Student: The target is an ABC transporter substrate-binding protein from Polaromonas sp.

Target sequence: MKKRFALKLIAACAITVSASTGFAQDVIKIANIVELSGGGATAGTNFKNGVELAVKEINSAGGILGKKIQTVTTDTQSNPGVAKGLTQKAIDDGVFAIFGPVFSGSIMVSMAESRRAEVPNFTGGE

Starting binder: MARRRRRRELEEAAIILRELGSKILKKKFEEAFRGDPEMGREYVRNFERQMKEELEYLEERLR

Structure prediction before any mutation:
Amino acid sequence: MKKRFALKLIAACAITVSASTGFAQDVIKIANIVELSGGGATAGTNFKNGVELAVKEINSAGGILGKKIQTVTTDTQSNPGVAKGLTQKAIDDGVFAIFGPVFSGSIMVSMAESRRAEVPNFTGGE
Amino acid sequence: MARRRRRRELEEAAIILRELGSKILKKKFEEAFRGDPEMGREYVRNFERQMKEELEYLEERLR
């Protein structure tokens, strides 16, 4: 009855598959805080699209360290006060990193908040 | 135990930043800024500088 070896090999493969399913639970949260309306909308939308294209490629390849990237995109309306509030909320939500904004006034207030909180913030300028 | 957990978290943060940098930077911003490629190159250069600074900070903490 040598055919019984095939059934035992199938059971061993099932155990191996079960062992590989346990590590893809957590996500890497990032915030896109960008100009989607107002005077900065073209630059802010292009910046967001660049980040989203990269995130899509990373997630399609299985994420980083087995973790998918989850993005939250918000609109500053090209307004520094709005950008400040959105940055504070993203920090409170525990994001790994913040991308944007791209207008100098908004960058200044966003980076002040993110630097104080030690959250990486990658903007359209310095 | 707390120090070992913190060191592992910093190591993971550095890996995540390196992978984001290698995938996000040059190609994706250039594609997104096809209508204004000079602006796209400026944003890539700024992002490269900022990513390098963050990685250097993490590496200093790991030494």
């Amino acid at each position: 009855m040598k055919k019984r070896f095939a059934l035992k090999l199938i059971a061993a493969c099932a155990i191996t598959v079960s062992a590989s399913t346990g590590f893809a639970q957590d996500v890497i949260k990032i915030a896109n805080i960008v100009e989607l309306s107002g005077g900065g909308a073209t630059a802010g939308t292009n910046f967001k699209n660049g980040v989203e294209l990269a995130v899509k490629e990373i997630n399609s390849a299985g994420g980083i360290l087995g973790k998918k990237i989850q993005t939250v995109t918000t609109d500053t309306q090209s307004n520094p006060g709005v950008a400040k509030g959105l940055t504070q909320k993203a920090i409170d939500d525990g994001v790994f990193a913040i991308f944007g904004p791209v207008f100098s006034g908004s960058i200044m207030v966003s980076m002040a908040e993110s630097r104080r909180a030690e959250v990486p913030n990658f903007t359209g300028g310095e | 135990m707390a120090r070992r957990r913190r060191r592992r978290e910093l190591e993971e943060a550095a890996i995540i930043l390196r992978e984001l940098g290698s995938k996000i930077l040059k190609k994706k911003f250039e594609e997104a800024f096809r209508g204004d490629p000079e602006m796209g190159r400026e944003y890539v250069r700024n992002f490269e500088r900022q990513m390098k600074e963050e990685l250097e900070y993490l590496e200093e903490r790991l030494r």

Tutor: All structures and binding outcomes here are computed from modelled interfaces, not measured.

Student: Suppose someone swaps in L17V+F47Y. Is that an upgrade for predicted binding?

Tutor: No, the prediction is more of a wash. In the binder's first helix, Leu17 touches the target's Phe96 and Phe122, while the shorter valine reaches only Phe96. In the second helix, Tyr47 keeps phenylalanine's contacts with the target's Phe99 and Phe122. The starting design remains the template.

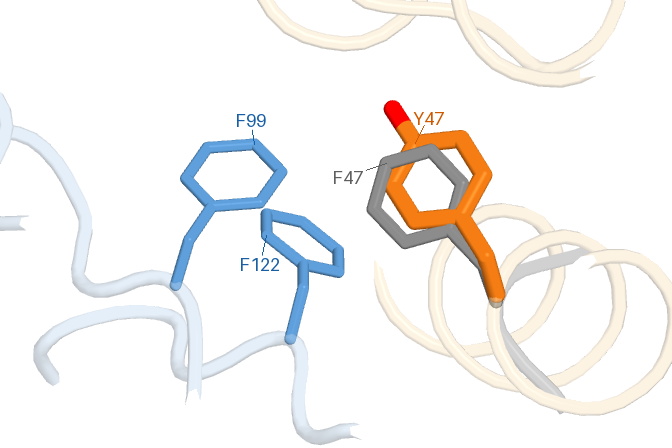
F47Y beside the target's Phe99 and Phe122, with the old side chain gray, the new one orange and target residues blue. Each close-up shows one of several predicted models, with close polar atoms joined by dashes; the text counts only contacts that most of the models share.

Student: Is the binder predicted to bind better with E12R+K23W+F47W?

Tutor: No, it is predicted to bind worse. Both tryptophans reach more of the target, and Trp47 hydrogen-bonds to the backbone of its Thr123. But Arg12 loses the salt bridge from the binder's Glu12 to the target's Lys67, putting like charges close together. That may outweigh the added contacts, though no mutation is isolated.

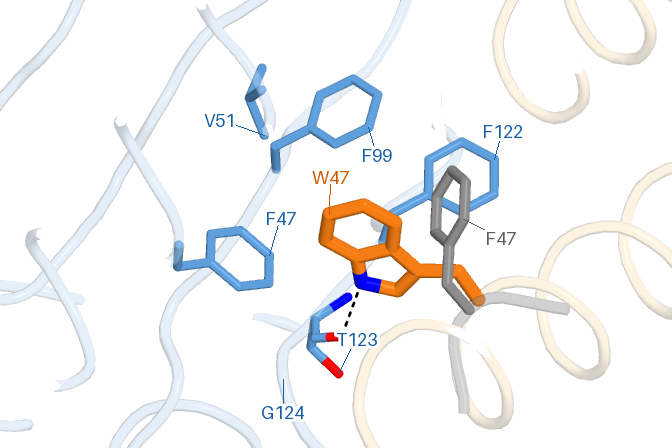
F47W with the target's Phe47, Val51, Phe99, Phe122, Thr123 and Gly124.

Student: Claim: A32L+F33L+M51V is predicted to make a better binder than the template. Agree or disagree?

Tutor: Disagree; predicted binding is far worse. In the template's loop, Ala32 meets the target's Asn49, and Phe33 its Asn46 and Phe47. The binder's Met51 lies against the target's Phe122. The candidate has no reliable modelled placement, so I cannot say which contacts fail.

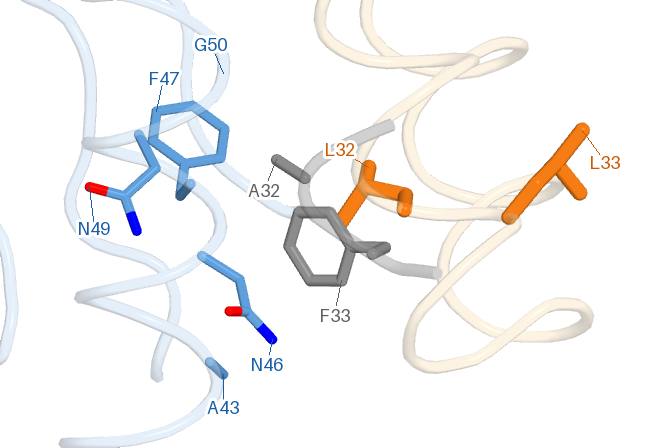
A32L+F33L laid onto the earlier pose, near the target's Ala43, Asn46, Phe47, Asn49 and Gly50.

Student: Tell me if L20V+F47Y compromises modelled binding.

Tutor: Yes, severely, according to the prediction. The binder's Leu20 grazes a hydrophobic patch formed by the target's Ile58, Ile64, Ile69 and Phe96. Val20 contacts Ile64 and Phe99, Tyr47 keeps its partners, and the binder's Met51 loses the target's Phe122. These shifts hardly explain so large a drop.

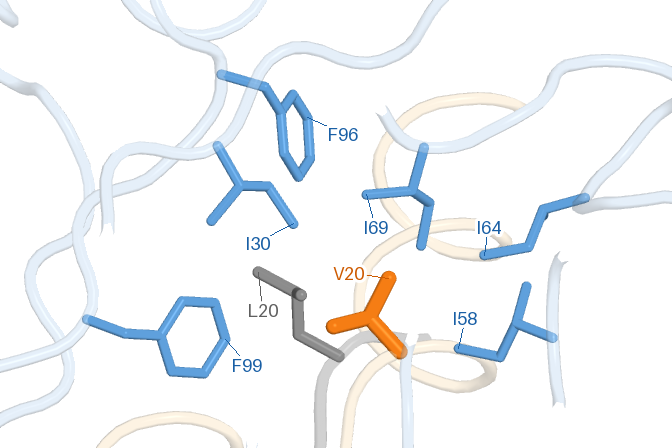
L20V among the target's Ile30, Ile58, Ile64, Ile69, Phe96 and Phe99.

Student: Is the A13G candidate predicted to bind less well than the template?

Tutor: No, comparable binding is predicted. The binder's Ala13 rests its methyl group on the target's Phe96, which glycine only brushes. That small contact seems dispensable, but with no gain the template keeps alanine.

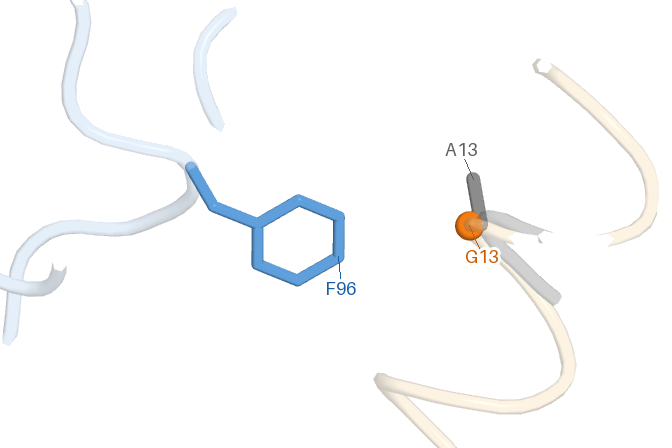
A13G next to the target's Phe96.

Student: Would swapping in L17W+E19F+R49H be an upgrade?

Tutor: No, a predicted downgrade. Trp17 adds the target's Ala97 and Pro120 to leucine's partners, Phe19 meets its Ile64 as glutamate does, and His49 sits closer against its Glu126 than arginine. The contacts don't explain the loss; touching more of the target is evidently not enough.

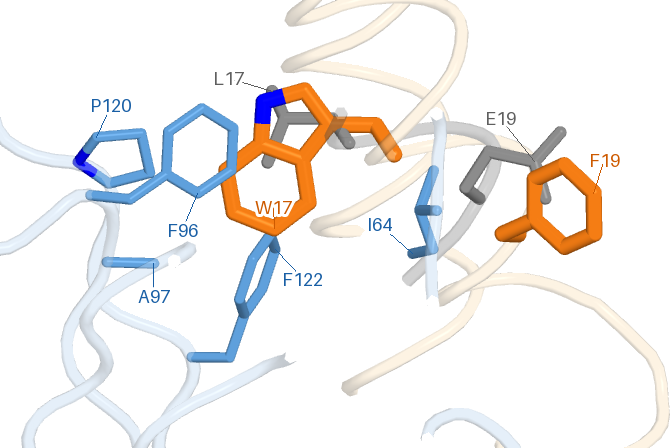
L17W+E19F with the target's Ile64, Phe96, Ala97, Pro120 and Phe122.

Student: Is computed binding better with L20Y+N46W?

Tutor: No, it is computed to be far worse, with no trustworthy bound arrangement. Tyr20 brings a large, polar-tipped ring to the hydrophobic patch, and Trp46 replaces an asparagine that hydrogen-bonds to the backbone of the target's Gly124. Either might crowd the interface.

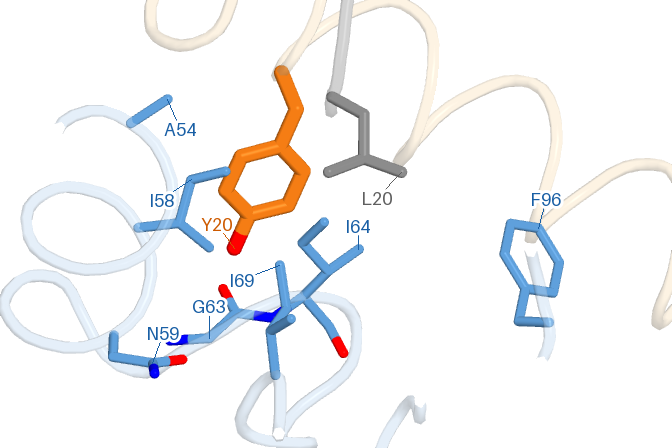
L20Y laid onto the earlier pose, with the target's Ala54, Ile58, Ile64, Ile69 and Phe96.

Student: I claim I24Y+Q50Y+Y57V beats the template. Do you agree?

Tutor: I disagree; it binds worse in the prediction. Tyr24 gives up isoleucine's contact with the target's Phe99 and reaches toward its Glu57 and Ile58. Val57 loses a faint contact with the target's Glu118. Tyr50 trades glutamine's hydrogen bonds to the target's Thr123 for one to the Gly125 backbone. Glutamine's amide, both donor and acceptor, may suit that loop better.

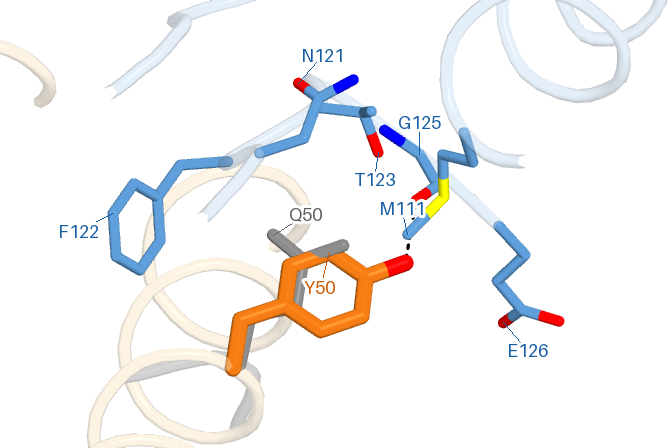
Q50Y with the target's Met111, Phe122, Thr123 and Gly125.

Student: Tell me whether I24V+K28F compromises predicted binding.

Tutor: It doesn't; it strengthens predicted binding. The binder's Lys28 forms a salt bridge with the target's Glu57, whereas Phe28 settles against its Phe47, Gly50 and Val51, displacing the binder's Phe29. Glycine has no side chain, which plausibly leaves room for a ring. Val24 touches the target's Val51 and Ala54, and the binder's Leu20 picks up Phe99, formerly Ile24's partner. The credit belongs to the pair, and this candidate becomes the template.

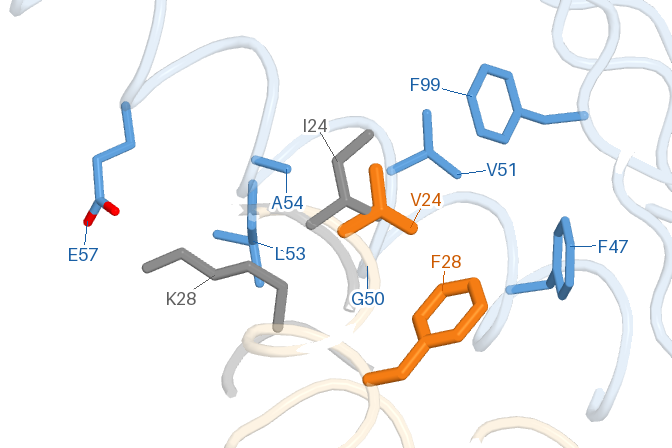
I24V+K28F with the target's Phe47, Gly50, Val51, Leu53, Ala54, Glu57 and Phe99.

Student: Is weaker binding predicted for E12T+E31D?

Tutor: Yes, much weaker binding is predicted. Thr12 loses the salt bridge to the target's Lys67 and scarcely reaches its Leu65. In the binder's loop, Asp31 falls nearly out of reach of the target's Leu53. Glutamate's length may matter at both sites, since its carbon stem can lie against a leucine.

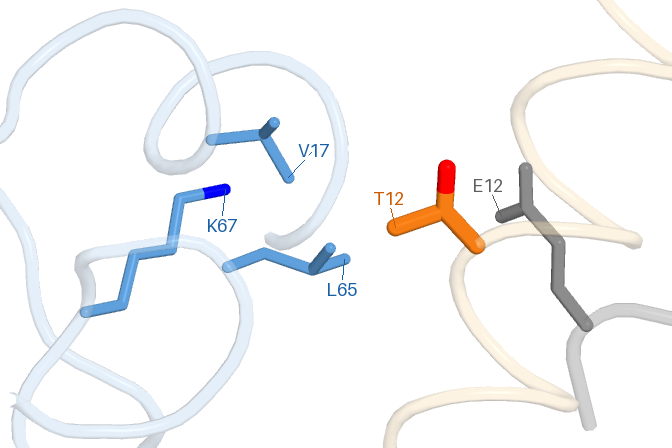
E12T near the target's Val17, Leu65 and Lys67.

Student: Suppose F47Y goes in alone. Is that an upgrade?

Tutor: No, a downgrade in the prediction. The ring still contacts the target's Phe99 and Phe122, while the binder's Met39 loses the target's Ala43. A hydroxyl may be unwelcome in such nonpolar surroundings, but L17V+F47Y is neutral on the starting design, so any penalty seems to depend on context.

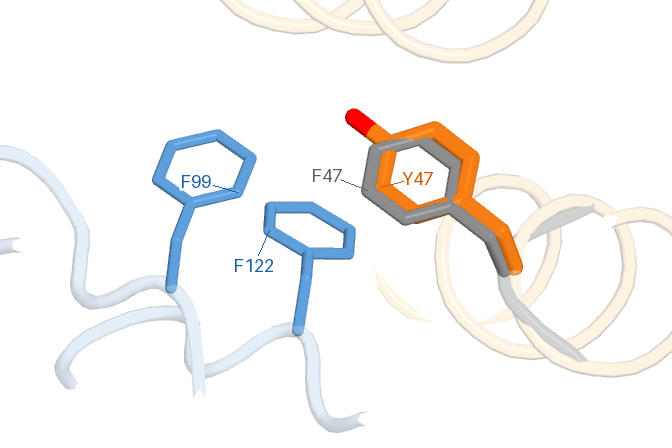
F47Y with the target's Phe99 and Phe122.

Student: Is E12V+Y57W expected to bind the target better?

Tutor: No, worse, as modelled. Trp57 makes fuller contact with the target's Glu118 than tyrosine does. Val12 still meets the target's Leu65 but cannot pair with Lys67, and the binder's Ile16 loses Leu65. The missing salt bridge is again a suspect.

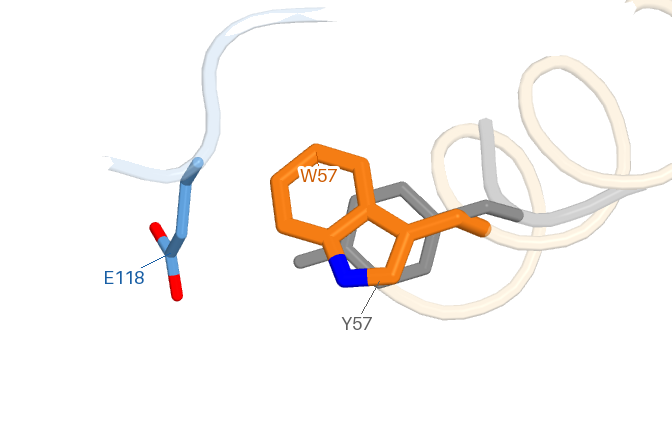
Y57W by the target's Glu118, with the old binder laid onto the new pose.

Student: Claim: M51L improves on the template. Agree or disagree?

Tutor: Agree, it is predicted to bind better. In this template, Met51 on the second helix only skims the target's Phe122, while leucine sits firmly against it. A branched, less flexible hydrophobic side chain probably fits that ring better. This mutation stands alone, so it earns the credit and joins the template.

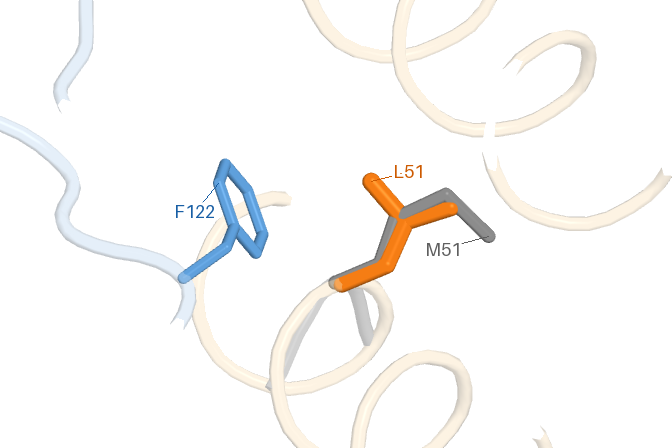
M51L beside the target's Phe122.

Student: Tell me if E38K harms computed binding.

Tutor: No, predicted binding is intact, though no better. Neither side chain at binder position 38 holds a lasting contact with the target, which probably explains why the charge reversal matters so little. The template keeps Glu38.

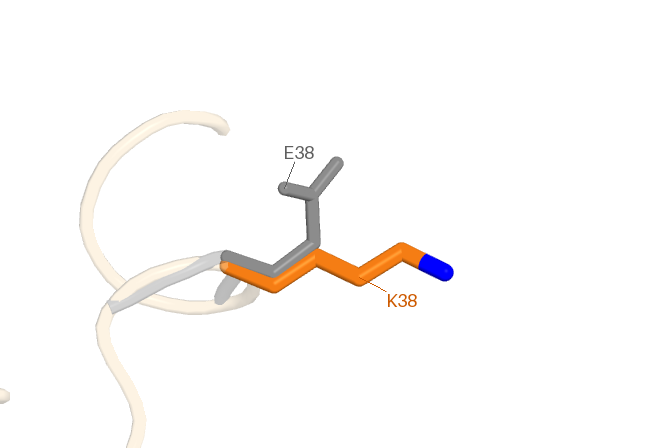
E38K, with no target residue close enough to draw.

Student: Would K27V+M39I be predicted to bind less well?

Tutor: Yes, weaker binding is predicted. The binder's Lys27 stretches along the target's Gly50, Leu53 and Ala54 and forms a salt bridge with Glu57. Valine keeps the nonpolar contacts but loses the bridge. Ile39 also lacks methionine's contact with the target's Ala43, so either mutation could contribute.

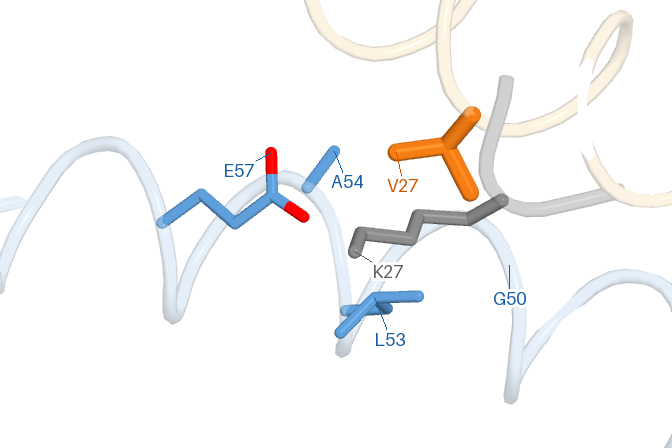
K27V with the target's Gly50, Leu53, Ala54 and Glu57.

Student: And would K27V+R41E be an upgrade?

Tutor: No, another predicted downgrade. Binder position 41 has no stable target contact with either residue, which points toward Val27. In both K27V candidates the salt bridge disappears, the binder's Leu20 loses the target's Ile69, and the binder's Val24 loses the target's Val51. Lysine may help seat this stretch of helix.

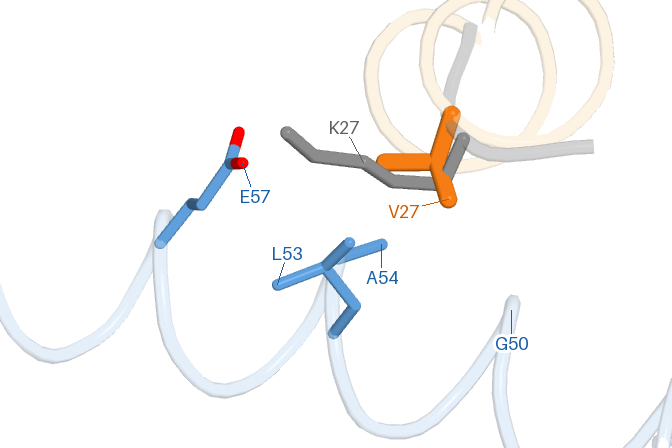
K27V facing the target's Gly50, Leu53, Ala54 and Glu57.

Student: Does the binder do better with E19Q+Y43M+E54H?

Tutor: Yes, predicted binding is better. Gln19 keeps the contact with the target's Ile64, and Met43 keeps tyrosine's contacts with its Phe47, Val102 and Gly124. Like glutamate, His54 lies against the target's Pro120 and Phe122, but it adds a hydrogen bond to the Asn121 backbone. The binder's Tyr57 also gains one to the target's Glu118, and the binder's Leu17 reaches Pro120. Those additions may explain the gain, though no mutation is isolated. All three enter the template.

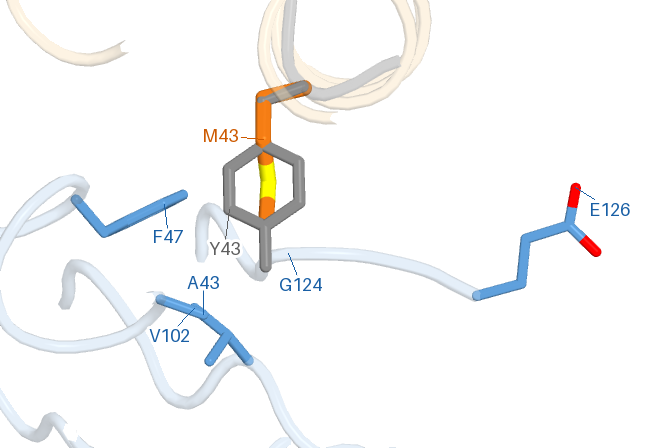
Y43M with the target's Ala43, Phe47, Val102, Gly124 and Glu126.

Student: Claim: E30R is better than this template. Agree?

Tutor: Disagree; it's about equal in the prediction and is not kept. Binder position 30 makes no consistent target contact either way. The salt bridge from the binder's Glu12 to the target's Lys67 drops out, however, so that bridge alone may not explain the losses in candidates mutated at position 12.

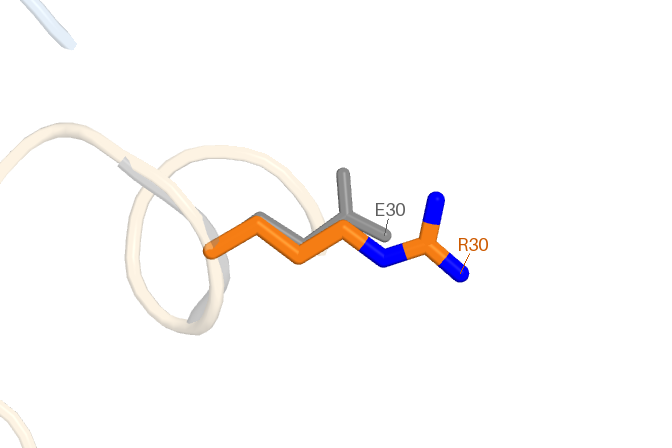
E30R, with no target residue near enough to show.

Student: Tell me if E12Q+K23V+E31N compromises modelled binding.

Tutor: Yes, predicted binding suffers. Gln12 and Val23 keep their nonpolar contacts but lose salt bridges to the target's Lys67 and Glu57, respectively, and Asn31 hardly reaches its Leu53. The binder's Lys26 now pairs with Glu57, apparently without making up the difference.

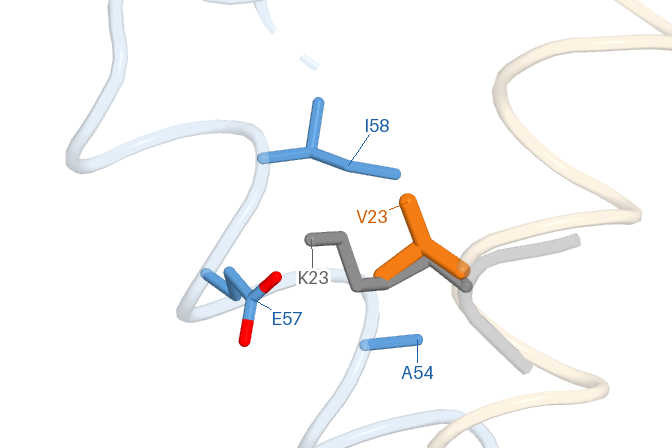
K23V with the target's Ala54, Glu57 and Ile58.

Student: Which design is best overall?

Tutor: The one carrying E19Q+I24V+K28F+Y43M+M51L+E54H. It has a confidently modelled interface and is predicted to bind far better than the starting design.

Its sequence: MARRRRRRELEEAAIILRQLGSKVLKKFFEEAFRGDPEMGREMVRNFERQLKEHLEYLEERLR

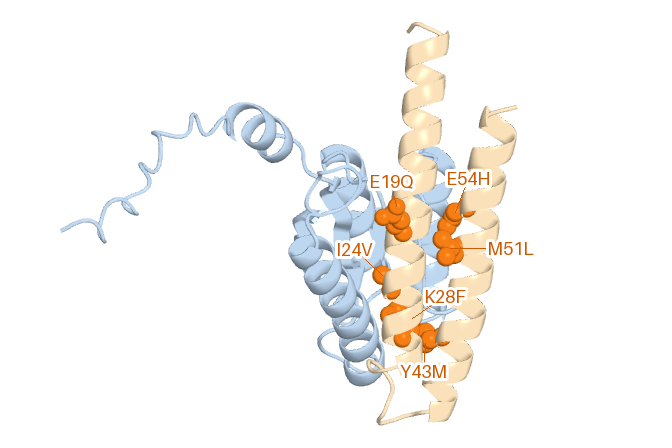
The final complex, with the target pale blue, the binder pale orange and side chains that differ from the start as orange spheres.

Student: What does this target want from a binder?

Tutor: The predictions favor a well-fitted hydrophobic core. On the binder's first helix, Ile16, Leu17 and Leu20 cover the surface around the target's Ile64, Phe96 and Phe99, while a small Val24 and an aromatic Phe28 fit around its Gly50, Val51 and Ala54. In the binder's loop, Phe33 meets the target's Phe47. On the second helix, Phe47 and Leu51 lie against the target's Phe122.

Around that core, they favor long charged side chains: the binder's Glu12 by the target's Lys67, Lys23 and Lys27 by its Glu57, and Glu31 along its Leu53. The binder's Gln50 and His54 supply hydrogen bonds to the target's loop from Asn121 to Gly125.

They argue against shortening or neutralizing those charged residues, replacing the binder's Leu20, adding a hydroxyl to its Phe47, or installing large rings merely for more contact, although much of that evidence comes from combined mutations. Reversing a charge away from the interface, at binder position 30 or 38, makes little predicted difference.